# Shaping a minibinder for a GST N-terminal domain-containing protein

The target is a GST N-terminal domain-containing protein from Schizophyllaceae, or possibly one domain of it.

Target sequence: MKKSPPPNPIIFYDIPSDKVGCWSPNTWKIRYALNYKGLPFRTEWVEYPDIEAKCKEIGAEPTGTRDDKPLYTFPVIQDPNTGRVVSDGPKIARYLDDAYPDTPKLFPPGTEEKQDAVFAELIQKGGPALRPLVIPPVVNILNGVSKPYFRTTREKMFGGKLEELVPQGEDRKAALEHMREAFEAFAKRLDEGGPFILGDKPNFADFIVGGFLQWFRVTLGEDSDLWQAVSVWGNGRLLKYLEDLRPYEGNPRA

Starting minibinder: SNKDKILQATAKAFGMTQDQLDKVVEDNPELLDSYDDDSKDDLIKFKNKVAVLGFDPFMKFFQ

Structure prediction before any mutation:
């Protein structure tokens, strides 16, 4: 029996952490997607201060604007099989389904509306709370050259010290409660129709949520109050969900 | 319009300016393909997609 040769590896651009490996929810969803589709890839790790220069070097499009200047972000992929360079997680996901139609689909036909509805409900209930809970602690897992870059840029954006943005006391309890309400509702959906959002197979929305769970776990650590809470939300359903996604993690340090 | 009310509410919920969310819609014109502002189903689909797309720039801003 002769199998088709695998395509040349896709180059996947991600932000490193020597402490924890892949950490960003923005890139985790693409790492999941590449592994789920069985697409060979290698990770090009790029520290925060070098992201813009790398994007310009490879021809990656900006993904937004910051201070009236083009903003360059990861994830980005460079596909030697097609000659394409694709920025922006959702655009990358759509590109992968289009360029590799014989692989498992991230967007099975007729499912985009349900994927949107499920994720929209989660982020409208929990999204505002996760910002102060998880973003400032990212500085603690970044490598040396990225720490001052992240701190300087985010402290300018927030108008204050990162440590002062982290909710404490009653504000922290309220933020965790909003997160609980969002993730309990999500866990109930999995109880009723799981193991994944659409049933037996994951889709892109599952990889987005899995990426957030990985982000919480590695950024605050498994001993943190947030992760301890997550681990009991839905009678442990979220931990089971992450375990069901484990086959698509690959090696988050490679 | 009902579309404009959804955009205003979403921007408020995410702490975004109206201009930031208007930019998201401008960058994704397919949101308005076959869109009927008086259809409850279209409003729900629009709201959900705007939330998803609006959250993505929010996360990128903090990357």
């Amino acid at each position: 029996m002769k199998k088709s040769p695998p395509p040349n590896p896709i180059i996947f651009y991600d932000i490193p952490s020597d402490k924890v490996g892949c950490w960003s929810p923005n890139t985790w969803k693409i790492r999941y997607a590449l592994n789920y589709k069985g697409l060979p890839f290698r990770t090009e790790w790029v520290e925060y201060p070098d992201i813009e220069a790398k994007c310009k070097e490879i021809g990656a499009e900006p993904t937004g604007t910051r201070d009236d200047k083009p903003l360059y972000t990861f994830p980005v992929i460079q596909d030697p099989n097609t000659g394409r360079v694709v920025s922006d997680g959702p655009k990358i996901a759509r590109y992968l389904d289009d360029a590799y139609p014989d692989t498992p689909k991230l967007f099975p036909p007729g499912t985009e509306e349900k994927q949107d509805a499920v994720f929209a409900e989660l982020i409208q209930k929990g999204g505002p709370a996760l910002r102060p809970l998880v973003i400032p602690p990212v500085v603690n897992i970044l490598n040396g050259v990225s720490k001052p870059y992240f701190r300087t840029t985010r402290e300018k954006m927030f108008g204050g010290k990162l440590e002062e943005l982290v909710p404490q006391g009653e504000d922290r309890k309220a933020a965790l409660e909003h997160m609980r309400e969002a993730f309990e509702a999500f866990a109930k959906r999995l109880d009723e129709g799981g193991p994944f959002i659409l049933g037996d197979k994951p889709n892109f929305a599952d990889f987005i949520v899995g990426g957030f769970l990985q982000w919480f776990r590695v950024t605050l650590g498994e001993d943190s109050d947030l992760w301890q809470a997550v681990s009991v939300w839905g009678n442990g359903r979220l931990l089971k969900y992450l375990e069901d996604l484990r086959p698509y993690e690959g090696n988050p340090r490679a | 319009s009902n579309k404009d009310k959804i955009l205003q509410a979403t921007a408020k919920a995410f702490g975004m300016t109206q201009d930031q969310l208007d930019k998201v819609v401008e960058d994704n014109p397919e949101l308005l393909d076959s869109y009927d502002d008086d259809s409850k189903d279209d409003l729900i689909k629009f709201k959900n997609k705007v939330a998803v797309l609006g959250f993505d720039p929010f996360m990128k801003f903090f990357q």

Every structure and binding outcome here comes from computation, and none has been measured.

## The first helix and the hydrophobic face of the third

If the binder carried F55L and F62Y, would its binding get stronger? No, it is predicted to weaken sharply. In the binder's third helix, Phe55 rests against the target's Phe119, Ile123, Gly127 and Phe212, while Phe62 meets target Arg131, Ile135, Met157 and Phe158. With both changed, the binder has no reliable placement. Leucine may be too small for its site, but this round cannot separate the mutations. The start remains the running best.

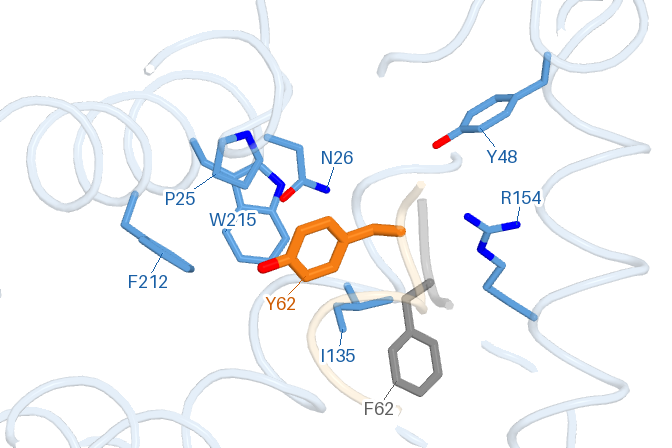
F62Y near target Ile135, Arg154 and Trp215, with the old side chain gray, the new one orange and the target's residues blue. Dashes in these pictures mark polar contacts in a single prediction; the description keeps to bonds found in a majority of the models.

Might the A13Y and V52N variant be expected to bind more poorly? Yes, far poorer binding is expected, and no convincing complex forms. Binder Ala13, in the first helix, only grazes target Pro128, whereas binder Val52 sits against target Asp116, Phe119 and Ala120. A polar asparagine could be costly to bury there, or the tyrosine could be too bulky. Neither is kept.

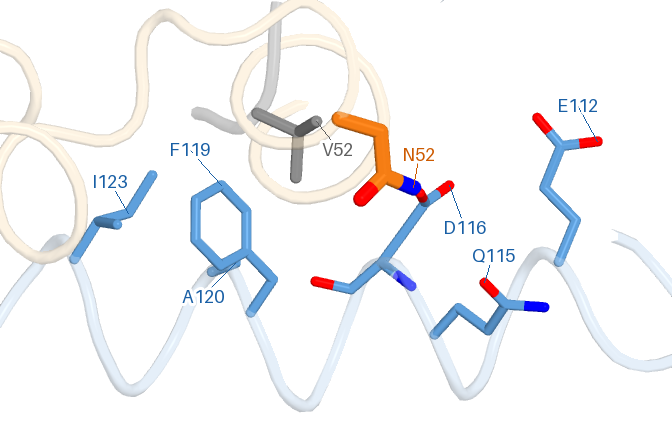
V52N, with the variant laid onto the earlier design's pose, beside target Asp116, Phe119 and Ala120.

Suppose someone swapped in A13L alone. Would that be an upgrade for binding? Yes, a predicted upgrade. Where alanine hardly reaches target Pro128, leucine packs against both that proline and Gln124. The longer nonpolar side chain probably fills a gap between the binder's first helix and the target helix. A13L joins the running best.

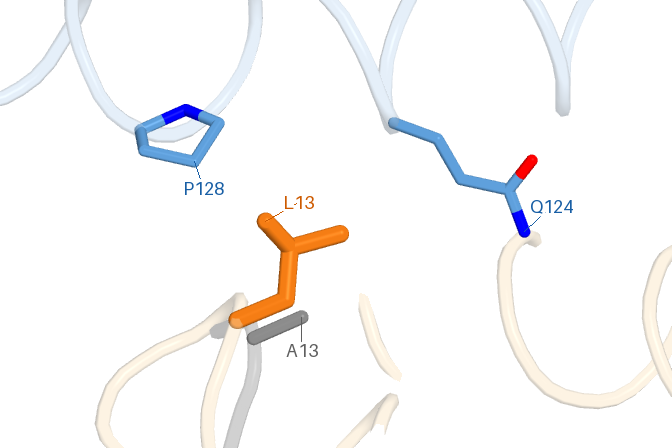
A13L beside target Gln124 and Pro128.

## The C-terminal end and the third helix

Would F62E make the binder hold on more strongly? No, the modelled binding becomes much weaker. In the running best, Phe62 lies against target Arg131 and Ile135 and makes a backbone hydrogen bond to Arg154. With glutamate, no dependable binding position emerges. The nearby arginines might seem to invite an acid, but this site apparently needs a ring's broad nonpolar surface more. Phe62 stays.

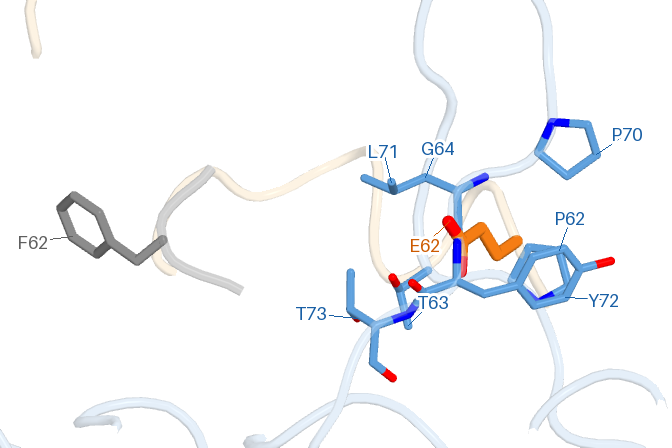
F62E, with the variant laid onto the earlier design's pose, shown with target Thr63, Leu71 and Thr73.

Should we expect poorer binding from L13M with F55D? Yes, the prediction is far poorer. Binder Leu13 normally covers target Gln124 and Pro128, and binder Phe55 occupies the patch around target Ile123 and Phe212. The variant cannot be placed with confidence and is dropped. Methionine resembles leucine, so the likelier culprit is the charged aspartate in that oily patch, though neither is tested alone.

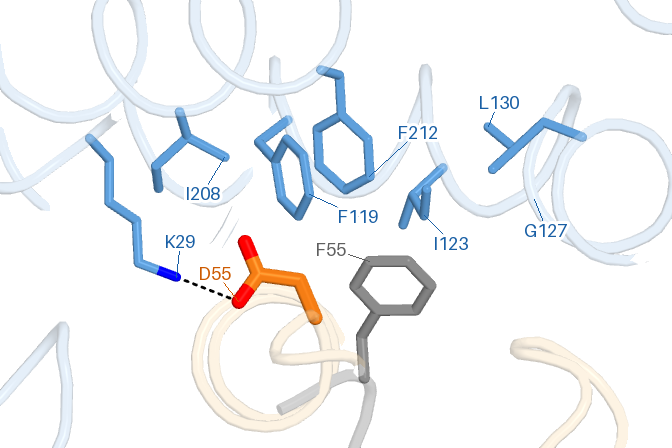
F55D among target Phe119, Ile123, Leu130 and Phe212.

Say F14V, K49M and F62A went in together. Would that be an upgrade? No, a large computed downgrade, with no well-defined complex. Before the change, binder Phe14 touches target Ile123, binder Lys49 forms salt bridges with target Glu112 and Asp116, and binder Phe62 covers target Arg131 and Ile135. Removing both rings and the charge plausibly takes away too much of the interface. The running best stands.

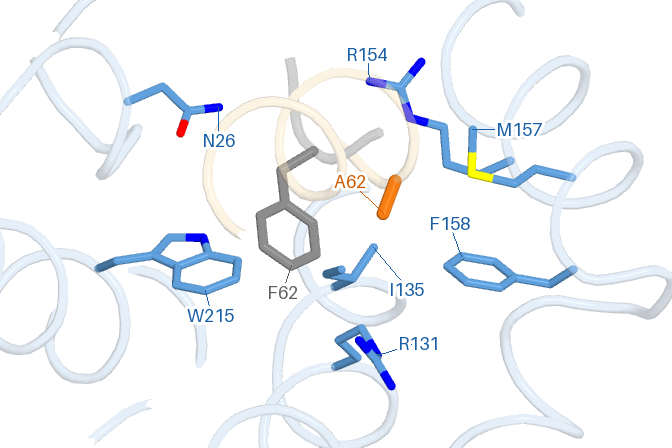
F62A near target Arg131, Ile135, Met157 and Phe158.

If the binder carried K49Y and K60Q, would binding strengthen? No, it is predicted to fall steeply. Both binder lysines pair with target acids, Lys49 with Glu112 and Asp116, and Lys60 with Asp88. Their neutral replacements cannot form salt bridges, which may be why the binder's position becomes uncertain. Both lysines are retained.

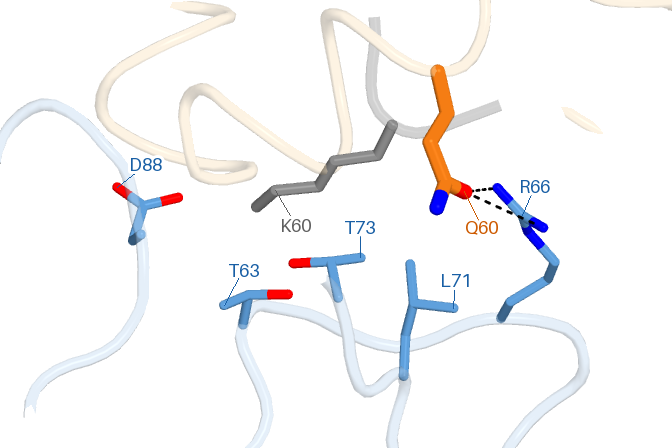
K60Q near target Thr63, Thr73 and Asp88.

Might F62Y with Q63L be expected to bind more poorly? No, it should bind better. The binder's last residue, Gln63, touches target Thr73 and hydrogen bonds to the backbone of Phe74. Leucine instead settles among target Trp23, Pro25, Ile135 and Trp215, with a backbone hydrogen bond to Tyr48. Next door, binder Tyr62 keeps the contacts with target Ile135 and Arg154 and trades Arg131 for Met157 and Phe158.

Burying the leucine is a plausible source of the gain, although the two mutations enter the running best together. Since tyrosine is acceptable here, F55L looks the more suspect change in the first round.

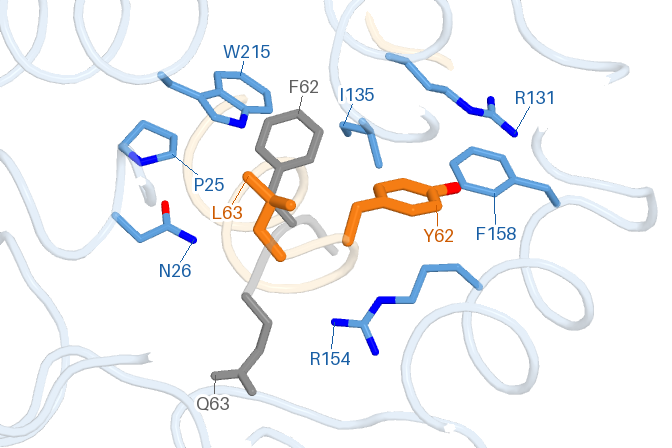
Q63L and F62Y among target Pro25, Ile135, Arg154, Phe158 and Trp215.

Suppose the ring grew again, with Y62W. Would that be an upgrade? No, the prediction is more of a wash. Tryptophan preserves tyrosine's contacts with target Ile135, Arg154, Met157 and Phe158 and adds Arg131, while binder Leu63 picks up target Val138. The site seems to accept several aromatic side chains without rewarding extra size, so Tyr62 stays.

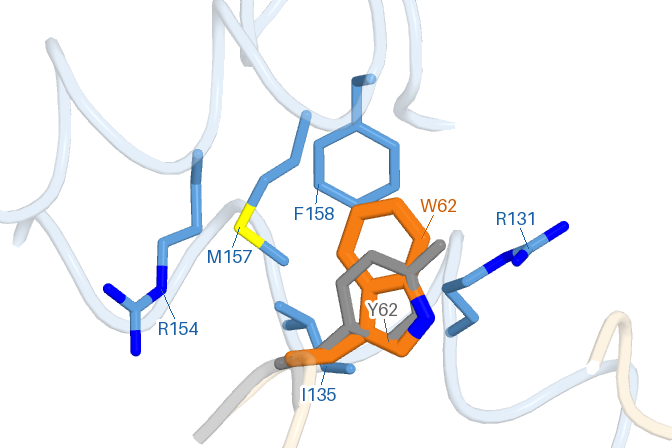
Y62W beside target Arg131, Ile135, Arg154, Met157 and Phe158.

## Along the target's helices

Would a binder with F14V and K60N bind more strongly? No, it is predicted to weaken instead. Binder Phe14 spans target Ile123 and Pro128, but valine reaches only Ile123. Binder Asn60 offers target Asp88 a hydrogen bond in place of lysine's salt bridge and loses the bond to Thr63's backbone. The binder's Leu13, Ala51 and Phe55 also shed contacts, suggesting a looser fit along the target helix. Neither mutation is carried forward.

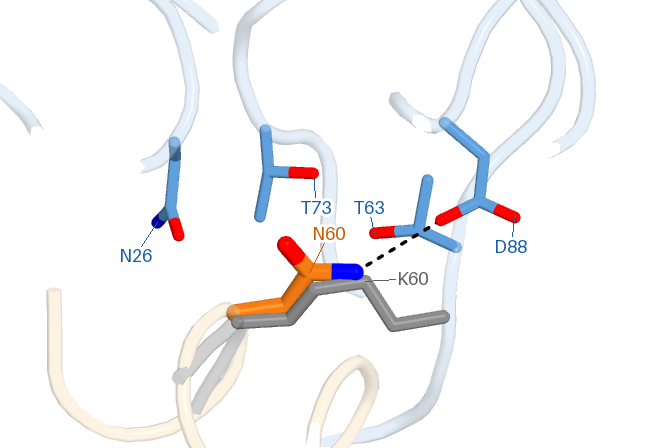
K60N near target Asn26, Thr63, Thr73 and Asp88.

Is poorer binding likely with F14Y, V52I and F58D? Yes, much poorer binding is expected, and the variant, which has no trustworthy placement, is set aside. Binder Phe14 and Val52 ordinarily fit against the target's helical surface from Asp116 to Pro128, and binder Phe58 leans on target Arg131. Swapping a ring for an acid is the most drastic change, but added bulk at either other position could also be responsible.

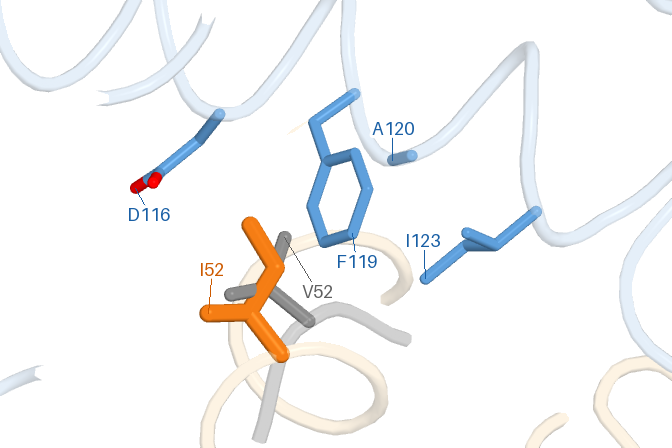
V52I, with the variant laid onto the earlier design's pose, beside target Asp116, Phe119, Ala120 and Ile123.

Imagine swapping in L13E, K49A and L63I. Would binding benefit? No, the model gives a large downgrade. Binder Glu13 still touches target Gln124 but loses Pro128, and binder Ala49 gives up the salt bridges to target Glu112 and Asp116. Binder Ile63 keeps leucine's contacts and adds target Phe150, so the damage more probably comes from the first two mutations. The running best is unchanged.

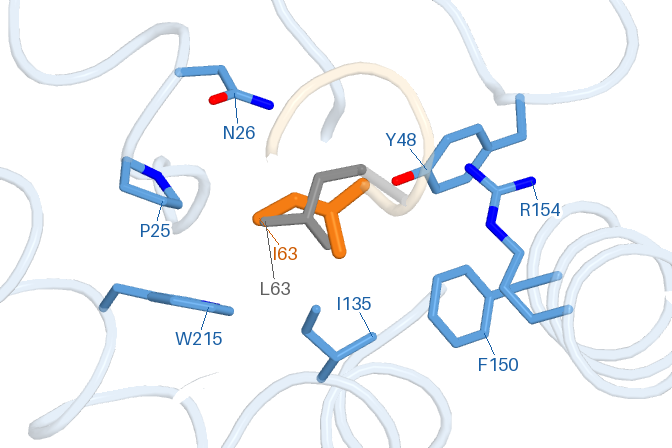
L63I among target Pro25, Tyr48, Ile135, Phe150 and Trp215.

## The target strand around Thr65

If the binder carried P57K and F61D, would its binding get stronger? Yes, it is predicted to strengthen. Binder Pro57 has no lasting contact with the target, whereas lysine hydrogen bonds to the backbone of target Thr63. Binder Asp61 loses phenylalanine's packing against target Arg66 and Met157 but keeps the backbone hydrogen bond to Arg66. Removing a proline may ease the binder's helix, and an acid may suit the arginine's neighbourhood, though no salt bridge appears. Both mutations join the running best.

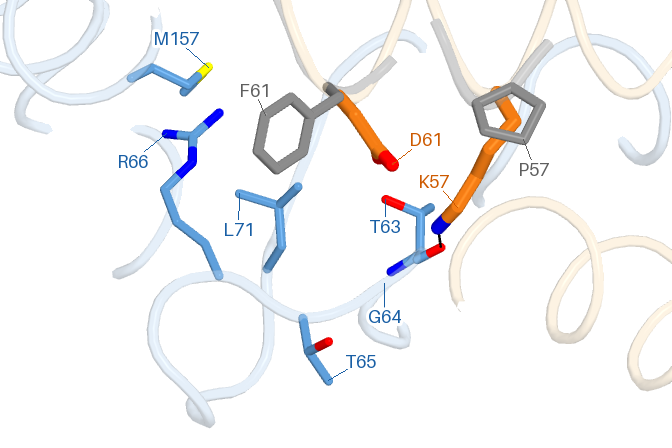
F61D and P57K near target Thr63, Thr65, Arg66 and Met157.

Might the K23E, P29K and F58I variant bind more poorly? No, better binding is expected. In the binder's second helix, Lys23 has no steady partner, but Glu23 packs against target Thr65 and hydrogen bonds to its side chain and backbone. Binder position 29 makes no regular contact before or after, and binder Ile58 keeps target Arg131 while losing Ile135. The new attachment to the strand is an appealing explanation, though it is not isolated. All three are carried forward.

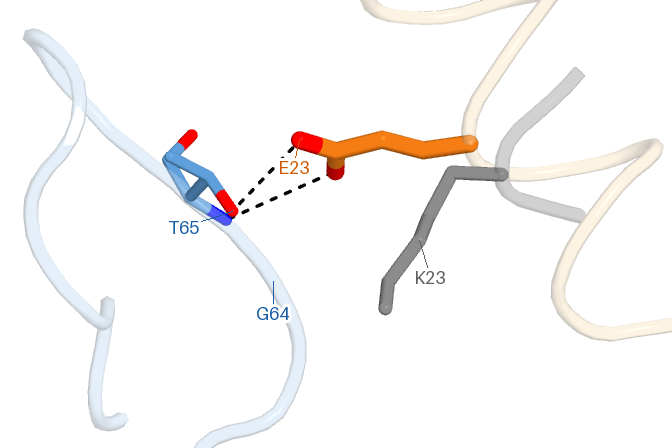
K23E beside target Gly64 and Thr65.

Suppose someone introduced V24L, M59L and D61F. Would that be an upgrade? No, the computed binding is about level. Binder position 24 has no consistent target contact either way, and binder Leu59 reproduces methionine's packing against target Phe212 and Trp215. Restoring binder Phe61 recovers packing with target Arg66 and Met157 for no net gain, suggesting that this ring is dispensable. The running best stays.

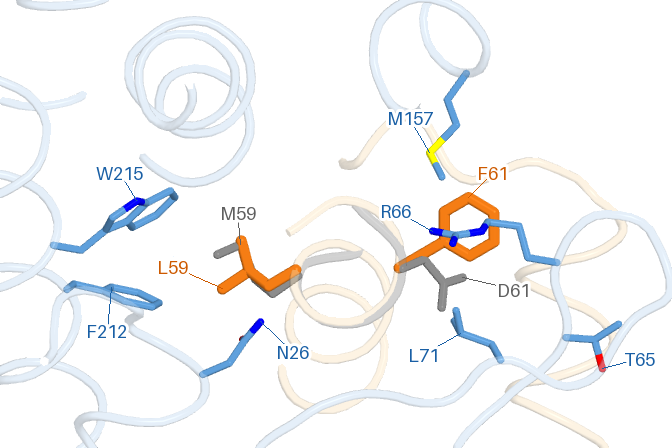
M59L and D61F near target Arg66, Met157, Phe212 and Trp215.

## The loop after the first helix and the middle of the third

Would G15E and G54A strengthen binding? No, it is predicted to stay about the same. Binder position 15 only brushes target Arg131, whether as glycine or glutamate, and binder position 54 has no stable target contact in either form. Both seem peripheral to the interface, and neither mutation is kept.

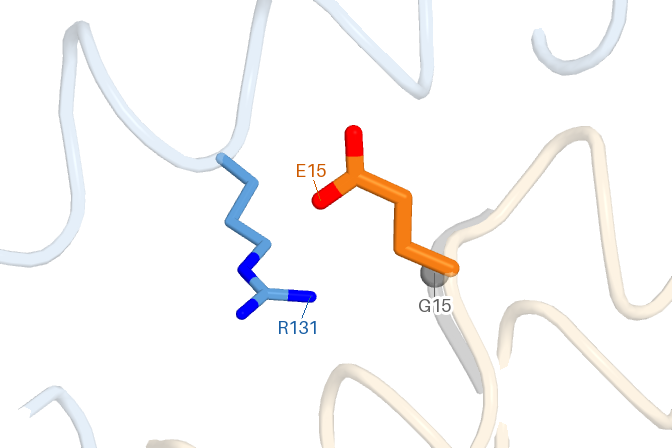
G15E beside target Arg131.

Might N48I with F55R be expected to bind more poorly? Yes, poorer binding is expected. Binder Ile48 touches target Asp116, Ala117 and Ala120, just as asparagine does. Binder Arg55 retains target Ile123, Gly127 and Phe212 and adds a hydrogen bond to Gly127's backbone, but loses Leu130. Binder Phe14 also slips from target Pro128 and Arg131. A charge in this nonpolar patch probably costs more than the new bond repays, though N48I may contribute. Both are dropped.

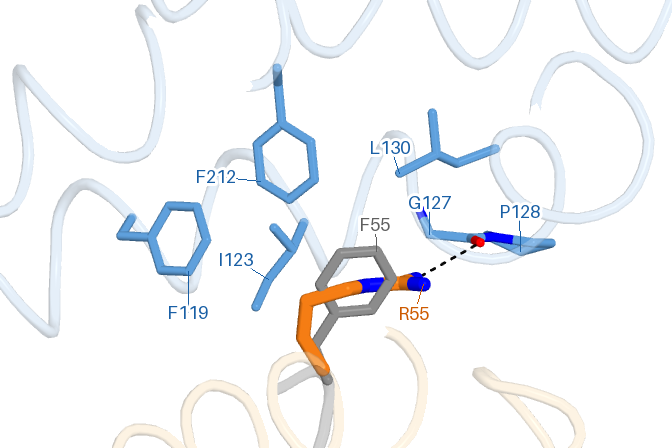
F55R among target Ile123, Gly127, Leu130 and Phe212.

## The whole interface

The best design overall carries A13L, K23E, P29K, P57K, F58I, F61D, F62Y and Q63L. It is predicted to bind far better than the start, with a confidently modelled interface.

Final sequence: SNKDKILQATAKLFGMTQDQLDEVVEDNKELLDSYDDDSKDDLIKFKNKVAVLGFDKIMKDYL

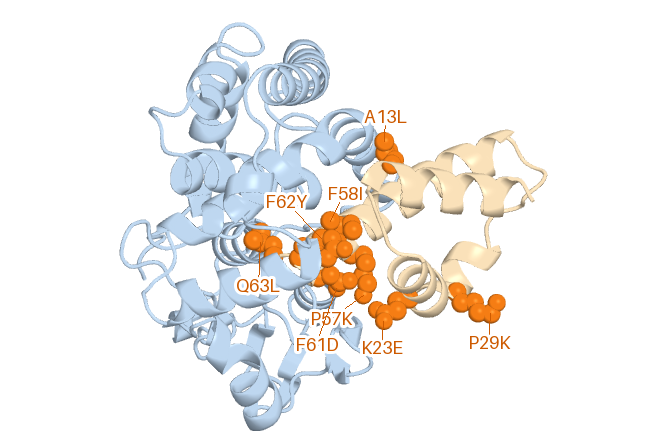
The final complex, with the target pale blue, the binder pale orange and the side chains that differ from the start as orange spheres.

The predictions favor a binder that covers this target's nonpolar patches. On the binder, that means phenylalanine at 55, methionine or leucine at 59, an aromatic ring at 62, and leucine at 63 to reach target Trp23 and Trp215. In the binder's first helix, Leu13 and Phe14 cover the area around target Pro128, and leucine at 13 is the only gain traced to a single mutation.

Around this core, the favored designs keep polar partners matched. Binder Lys49 and Lys60 pair with target Asp116 and Asp88, and binder Glu23 hydrogen bonds to target Thr65. Binder Lys45 and Asp56 also form salt bridges, although neither is varied. Binder positions 15, 24, 54 and 61 look more forgiving.

The clearest thing to avoid is an acid in place of the binder's ring at 62. With less certainty, because the mutations come in groups, the predictions also disfavor a charge at 55, a smaller residue at 14, replacing the compact valine at 52, and neutralizing the lysines at 49 and 60.